# Fitting an antibody to a Gemmata HTH_17 protein

The surface this antibody Fv covers is formed by the end of a helix, the loop that follows it, and a tryptophan on a nearby helix. It belongs to an HTH_17 DNA-binding protein from Gemmata.

Target sequence: MLTVTEAAEHACVSESLVYAWCADGTLPHTRMGRKGKRGTIRIAVEALDGVLSAFKVGARRSCSEHSENHRKDP

Starting design: VH: EVQLQQSGAEVVRSGASVKLSCTASGFTISGGAVHWVKQRPEKGLEWIGWILGVDTTNYVPKFQGKATMTADTSSNTAYLQLSSLTSEDTAVYYCNAAVAYGGGYYDYWGQGTLVTVSA VL: DIVMTQSQKFMSTSVGDRVSITCKASQNVGTNVAWYQQKPGQSPKLMIYSASNRYTGVPDRFTGSGSGTDFTLTISNMQSEDLADYFCQQQYSEPLTFGAGTKLELK

Here is the predicted structure of the unmutated complex.
């Protein structure tokens, strides 16, 4: 299971975009924590890869494949 | 109900720029990737790149500096700007939304925008 | 870049025929291939994804097959509305490349 930070790194996208996908139902996820508290988000790698495949962003995509990618690591 | 509506045909001078739009209705473009595809007669289909959300982009190297993809989630619209136009840029440009939500996968195409570059 | 080769640019066919359109990848792409139909004056329309899955609304007479480097789109019992250009696209590695297309024509 990935954290939001790890999912963003895996997908080469911002954490903000990962949170948006979780909030709008695009990306299946689990909230972990106690009942009545805002839990942390956990994402299965398989769910993330399935969504990226559906987006047609390449099955072997990585963060540094082509010059001038706008997604950047900090 | 569900559609991608692209902006109208453009006739533009060599050296100028043009900005094409692609507006979604019936779904939200942020729930997927918007791809841009160039088609010239006898040259087939050429993939330009994709945009995720508003600022995450990937371009084919030959389109770096030529094409700029942006999106505006409030208007549910993706944009393709083409700069320093030459006759090689005369083509039909398609937007294509590859969307995942509700457990389903959806593939939508705009109707295409003809860009004609004049001398 | 992965080159997708459709060796037949044109194919002559008749209503009722079984037609097979081929596409060869320059390297192994697994099952990461889509097929599109395009009619004159229209945008491309997804027919097959992941080599063999029919997209929603695509008739049963369209079948995709293959893996690795060799892919086939088969139309059984060809209909007049199936006359179009057909393109394969690999979705394994960016840039996402298309074949040059195969145009089905009536005999």
């Amino acid at each position: 299971m990935l954290t939001v930070t790890e999912a963003a790194e895996h997908a080469c996208v911002s954490e903000s975009l990962v949170y948006a996908w979780c909030a709008d139902g695009t990306l299946p996820h689990t909230r972990m924590g106690r009942k009545g508290k805002r839990g942390t988000i956990r994402i299965a790698v398989e769910a993330l890869d399935g969504v990226l495949s559906a987006f047609k962003v390449g099955a072997r995509r990585s963060c540094s494949e082509h010059s001038e990618n706008h997604r950047k690591d900090p | 109900e569900v559609q991608l509506q692209q902006s109208g045909a453009e006739v533009v001078r060599s050296g100028a720029s043009v900005k094409l739009s692609c507006t979604a209705s019936g779904f939200t473009i942020s729930g997927g990737a918007v791809h841009w595809v160039k088609q010239r007669p006898e040259k087939g289909l050429e993939w330009i790149g994709w945009i995720l959300g508003v600022d995450t982009t990937n371009y084919v190297p030959k389109f770096q500096g030529k094409a700029t993809m942006t999106a505006d989630t409030s208007s549910n619209t993706a944009y393709l700007q083409l700069s320093s136009l030459t006759s090689e840029d005369t083509a039909v440009y398609y937007c294509n939304a590859a969307v995942a939500y509700g457990g389903g996968y959806y593939d939508y195409w705009g109707q295409g925008t003809l860009v004609t570059v004049s001398a | 870049d992965i080159v997708m080769t459709q060796s037949q640019k044109f194919m002559s066919t008749s209503v009722g025929d079984r037609v097979s359109i081929t596409c060869k990848a320059s390297q192994n792409v697994g099952t990461n291939v889509a097929w599109y139909q395009q009619k004159p004056g229209q945008s491309p329309k997804l027919m097959i994804y992941s080599a063999s899955n029919r997209y929603t609304g695509v008739p049963d007479r369209f079948t995709g097959s293959g893996s690795g480097t060799d892919f086939t789109l088969t139309i059984s019992n060809m209909q007049s509305e199936d006359l179009a250009d057909y393109f394969c696209q690999q979705q394994y590695s960016e840039p996402l490349t298309f074949g040059a297309g195969t145009k089905l024509e009536l005999k």

Every structure and outcome here is a computer prediction, with nothing measured in the laboratory. Numbering is sequential along each chain. Binder residues are marked VH or VL, and unmarked residues are the target's.

At the start, target Lys56 forms a salt bridge with VH Asp107 and hydrogen bonds with VH Asn96 and VL Tyr36. Beside it, Phe55 rests against VH Ala33, VH Leu52, VH Ala98 and VH Ala100. Each candidate is built from the best design so far, called the reference.

## VH A33V + VH A98E

Q: Consider VH A33V + VH A98E. Does the pair raise, lower or preserve binding?

A: It lowers predicted binding sharply. Both alanines sit against Phe55, and VH Ala98 also meets Lys56. The candidate has no reliable pose, so crowding by the larger side chains is only an inference.

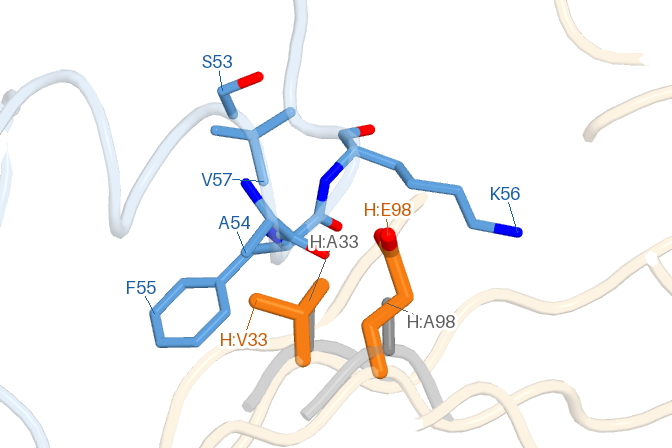
VH A33V + VH A98E on the reference pose near Phe55 and Lys56, with old side chains gray, new ones orange and target residues blue. In every panel, a dashed line is a polar contact in that particular model; a bond that most other predictions lack is treated as absent in the text.

## VH D55K + VL Y92D

Q: Should I worry that VH D55K + VL Y92D might wreck binding?

A: Yes, binding is predicted to worsen greatly. VH Asp55 in CDR-H2 has no lasting contact, while VL Tyr92 in CDR-L3 lies against Arg60 and makes backbone hydrogen bonds with it and Ala59. No dependable pose emerges. Losing the ring may matter, as may either charge change.

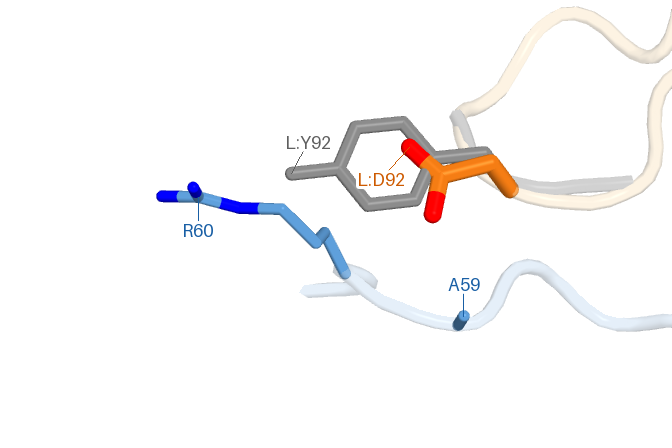
VL Y92D on the reference pose, beside Ala59 and Arg60.

## VH V54D + VL E94T

Q: Does VH V54D + VL E94T reduce the hold on the target?

A: No, the predicted hold becomes firmer, and this candidate becomes the reference. Where valine has no stable contact, VH Asp54 in CDR-H2 hydrogen-bonds to the backbone and side chain of Ser14 and leans on Leu17. A carboxylate suits such donors. VL position 94 only grazes the target before and after, though its share cannot be separated.

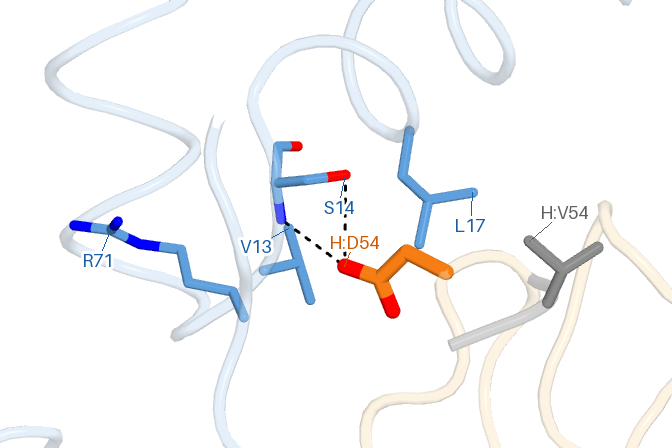
VH V54D beside Ser14 and Leu17.

## VH G31D + VH D54T

Q: Imagine the reference with only VH G31D + VH D54T changed. How would affinity compare?

A: Predicted affinity is far lower, and the pose is different. Threonine loses the Ser14 and Leu17 contacts. VH Gly31 in CDR-H1 skims Trp21, Asp24, Thr26 and Phe55, whereas aspartate only brushes Gly50. Repulsion from Asp24 may contribute.

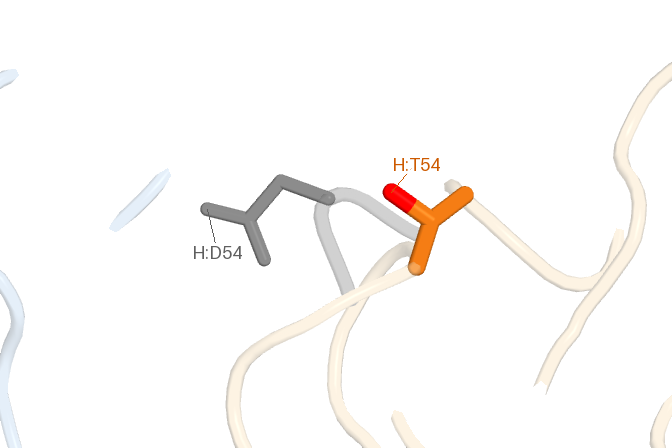
VH D54T, with the old binder laid onto the new pose and no target residue near enough to draw.

## VH N96S + VL L96T

Q: Take VH N96S + VL L96T. Does binding rise, fall or hold?

A: Computed binding falls steeply, with no trustworthy pose. In the reference, VH Asn96 hydrogen-bonds to Lys56 and VL Leu96 presses against it. Shorter side chains plausibly leave that lysine poorly enclosed.

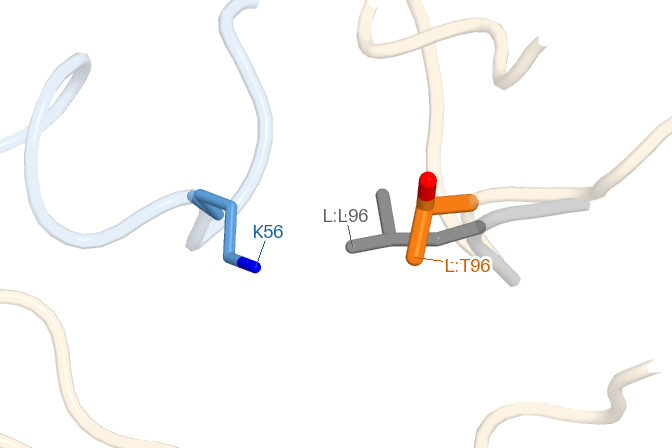
VL L96T on the reference pose, beside Lys56.

## VH L52Y

Q: Is VH L52Y cause for worry?

A: Yes, binding is expected to be much worse. This CDR-H2 leucine lightly touches Val13, Leu17, Phe55 and Val57. Tyrosine yields no convincing pose, perhaps because it is too large or polar for this hydrophobic patch.

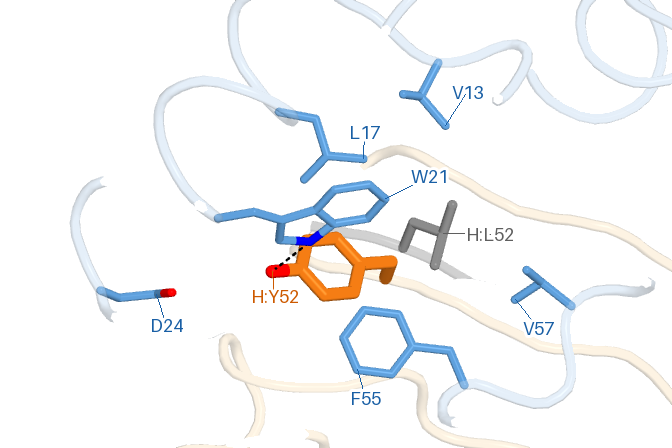
VH L52Y among Val13, Leu17, Trp21, Phe55 and Val57.

## VH D54L + VH T57S

Q: May I ask whether VH D54L + VH T57S loosens the hold?

A: Yes, the modelled hold is reduced. Leucine cannot make aspartate's hydrogen bonds to Ser14, and VH position 57 has no lasting contact either way. VL Leu96 also eases off Lys56. New packing elsewhere, including VH Leu52 against Trp21 and Phe55, apparently does not compensate.

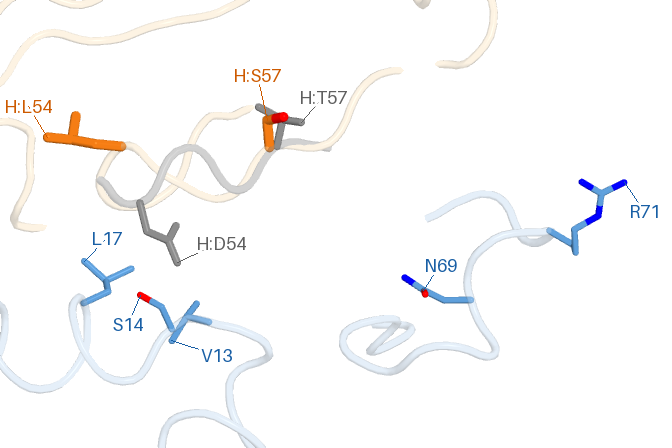
VH D54L + VH T57S, shown with Ser14, Leu17 and Asn69.

## VH D54E + VH Y101F

Q: Picture a candidate differing only by VH D54E + VH Y101F. How does its affinity compare?

A: Predicted affinity is roughly unchanged, so the reference stays. Glutamate loses the Ser14 and Leu17 contacts, and VH Phe101 only grazes Gly25, where tyrosine packs. Added contacts from VH Leu52 to Val57 and VH Tyr105 to Val51 may offset this. The Ser14 bonds therefore seem replaceable.

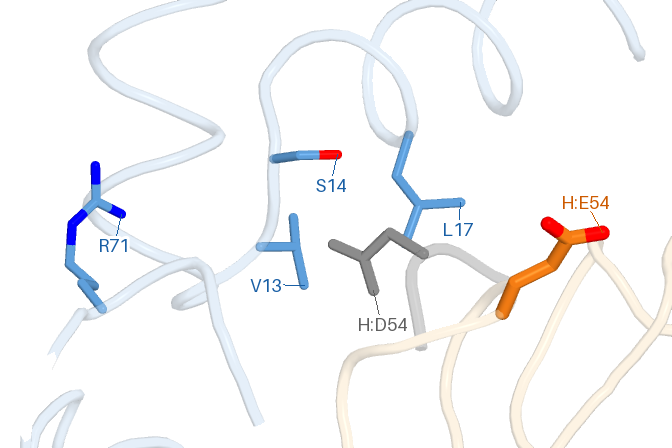
VH D54E, shown with Ser14 and Leu17.

## VH A98G

Q: Consider VH A98G. Does it raise, lower or preserve binding?

A: It raises predicted binding and is carried forward. Alanine in CDR-H3 presses on Phe55 and Lys56, while glycine merely brushes them and Ala54. VH Trp50 gains packing with Arg61, and VH Ala100 loses a backbone bond to Thr26. The contacts offer no clear explanation, but removing a methyl group may relieve a tight fit.

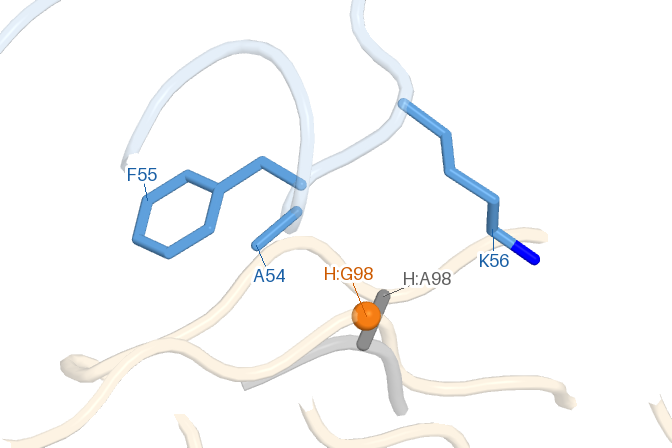
VH A98G beside Ala54, Phe55 and Lys56.

## VH H35W + VH G98Q

Q: Should I fear for binding with VH H35W + VH G98Q?

A: Yes, it is predicted to suffer badly, and no reliable pose is found. VH His35 in CDR-H1 hydrogen-bonds to the Phe55 backbone and flanks Lys56. Both mutations add bulk where space is probably scarce.

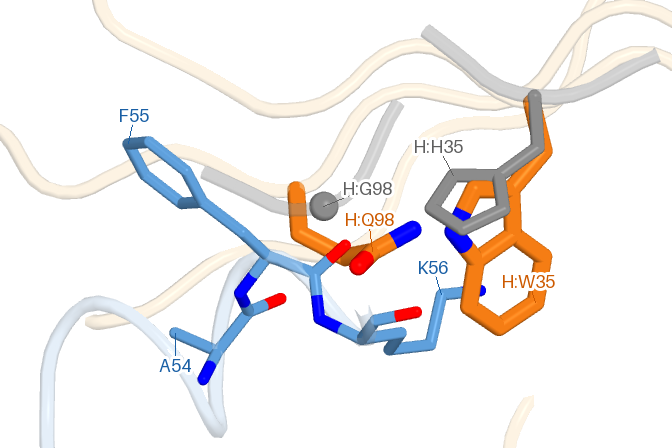
VH H35W + VH G98Q on the reference pose, near Phe55 and Lys56.

## VH Y105K + VH Y106F

Q: Does VH Y105K + VH Y106F weaken the grip?

A: No, the computed grip is firmer, and both CDR-H3 mutations join the reference. Lysine rests against Ala54 as tyrosine does, and VH position 106 still lacks a stable contact. The contacts do not explain the gain.

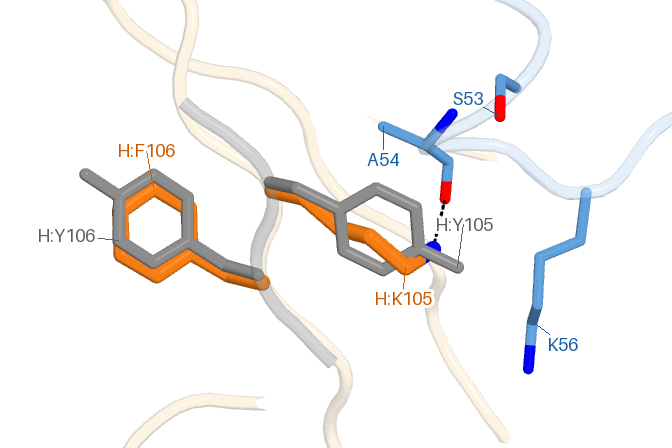
VH Y105K + VH Y106F, shown with Ser53, Ala54 and Lys56.

## VH G103M + VL Q91T

Q: Suppose only VH G103M + VL Q91T is changed. How would affinity compare?

A: Expected affinity is far below the reference, with no dependable pose. VL Gln91 lines Lys56 and shares a backbone bond with Ala59, while VH Gly103 skims Pro28. Branched threonine could disturb CDR-L3, or methionine could strain CDR-H3.

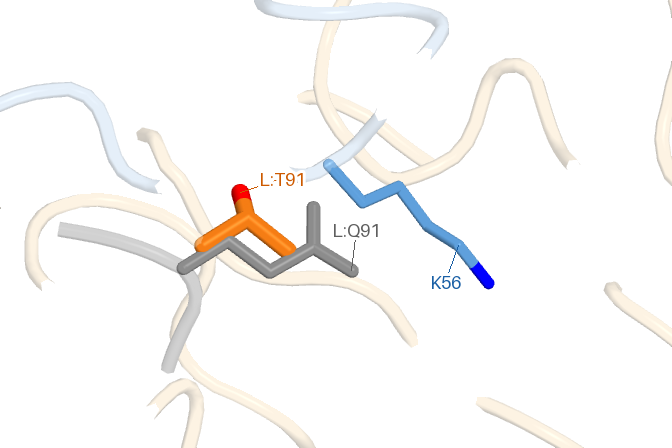
VL Q91T on the reference pose, beside Lys56.

## VH G98M + VH V99F

Q: Take VH G98M + VH V99F. Is binding raised, lowered or preserved?

A: Predicted binding is greatly lowered. Both original residues lightly touch Ala54 and Phe55. The larger pair gives no credible pose, suggesting that light contact need not mean spare room.

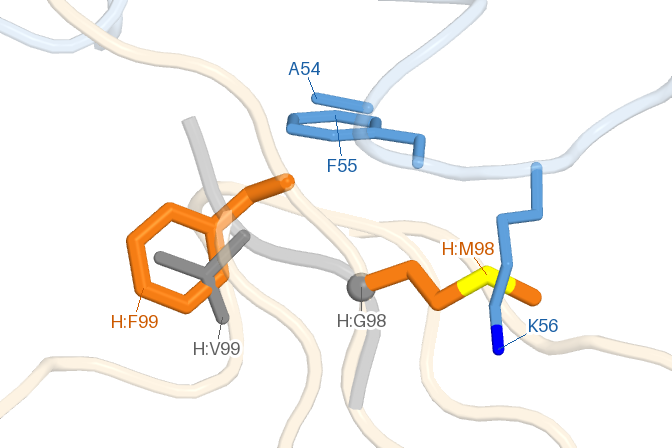
VH G98M + VH V99F on the reference pose, near Ala54, Phe55 and Lys56.

## VH N96G + VL L96V

Q: Need I worry about VH N96G + VL L96V?

A: Yes, modelled binding is much worse, and the pose is uncertain. Glycine removes an amide that bonds to Lys56, while valine shortens a leucine that now only brushes Lys56 and Gly58. The lost bond is a plausible cause, though it is not tested alone.

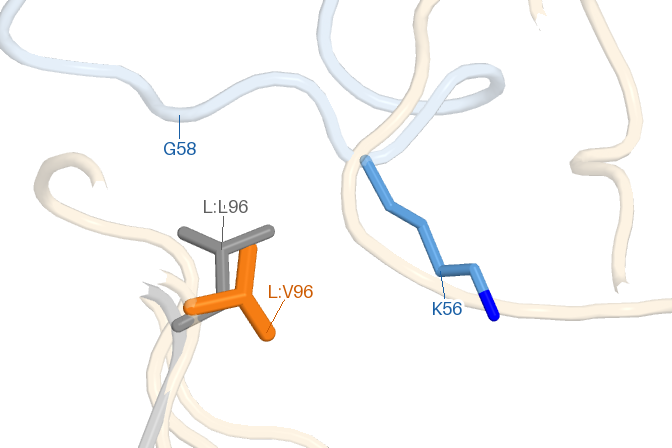
VL L96V on the reference pose, near Lys56 and Gly58.

## VH G98P

Q: Does VH G98P reduce the hold?

A: Yes, the predicted hold is greatly reduced. Proline packs against Phe55 and Lys56 more than glycine does, but the pose shifts, and VH Leu52 and VH Lys105 lose their packing with Phe55 and Ala54, respectively. Its rigid ring may distort the loop.

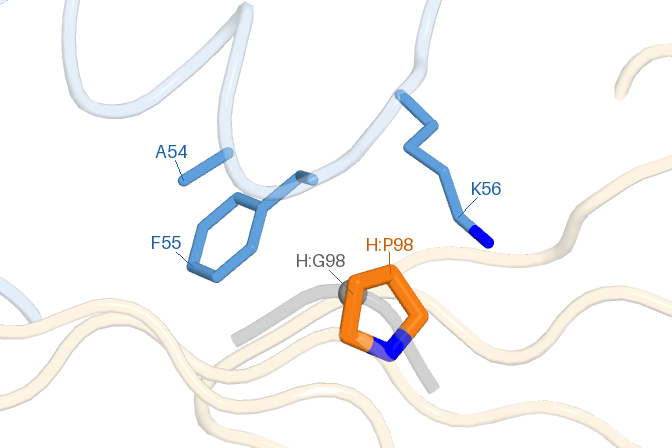
VH G98P beside Ala54, Phe55 and Lys56.

## What this target wants

The best design carries VH V54D + VH A98G + VH Y105K + VH Y106F + VL E94T and is predicted to bind far better than the start.

Final design: VH: EVQLQQSGAEVVRSGASVKLSCTASGFTISGGAVHWVKQRPEKGLEWIGWILGDDTTNYVPKFQGKATMTADTSSNTAYLQLSSLTSEDTAVYYCNAGVAYGGGKFDYWGQGTLVTVSA VL: DIVMTQSQKFMSTSVGDRVSITCKASQNVGTNVAWYQQKPGQSPKLMIYSASNRYTGVPDRFTGSGSGTDFTLTISNMQSEDLADYFCQQQYSTPLTFGAGTKLELK

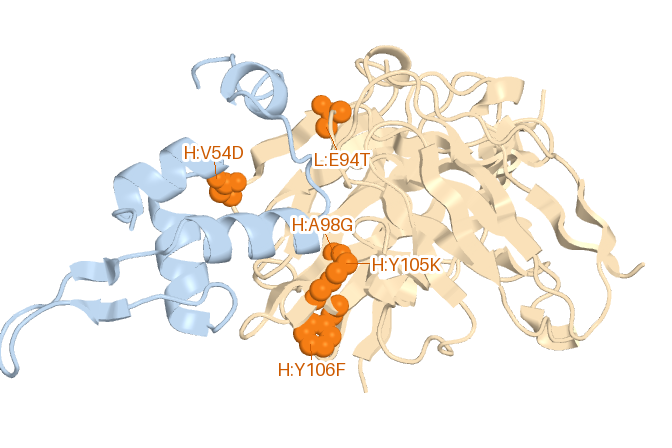
The final complex, with the target pale blue, the binder pale orange and mutated side chains as orange spheres.

The predictions favor enclosing Lys56 with an acid, VH Asp107, and the hydrogen-bonding side chains of VH Asn96 and VL Tyr36, flanked by VH His35 and VL Gln91. For Phe55 they favor modest hydrophobic partners: VH Ala33, VH Leu52 and VH Ala100. Further out, VL Tyr92 holds Ala59 and Arg60, and VH Lys105 meets Ala54. Candidates with an acid at VH position 54 fare best, with aspartate reaching Ser14.

Glycine is the favored residue at VH position 98. The predictions argue against proline there, tyrosine at VH position 52, and combinations that add bulk around Phe55 or trim the side chains surrounding Lys56.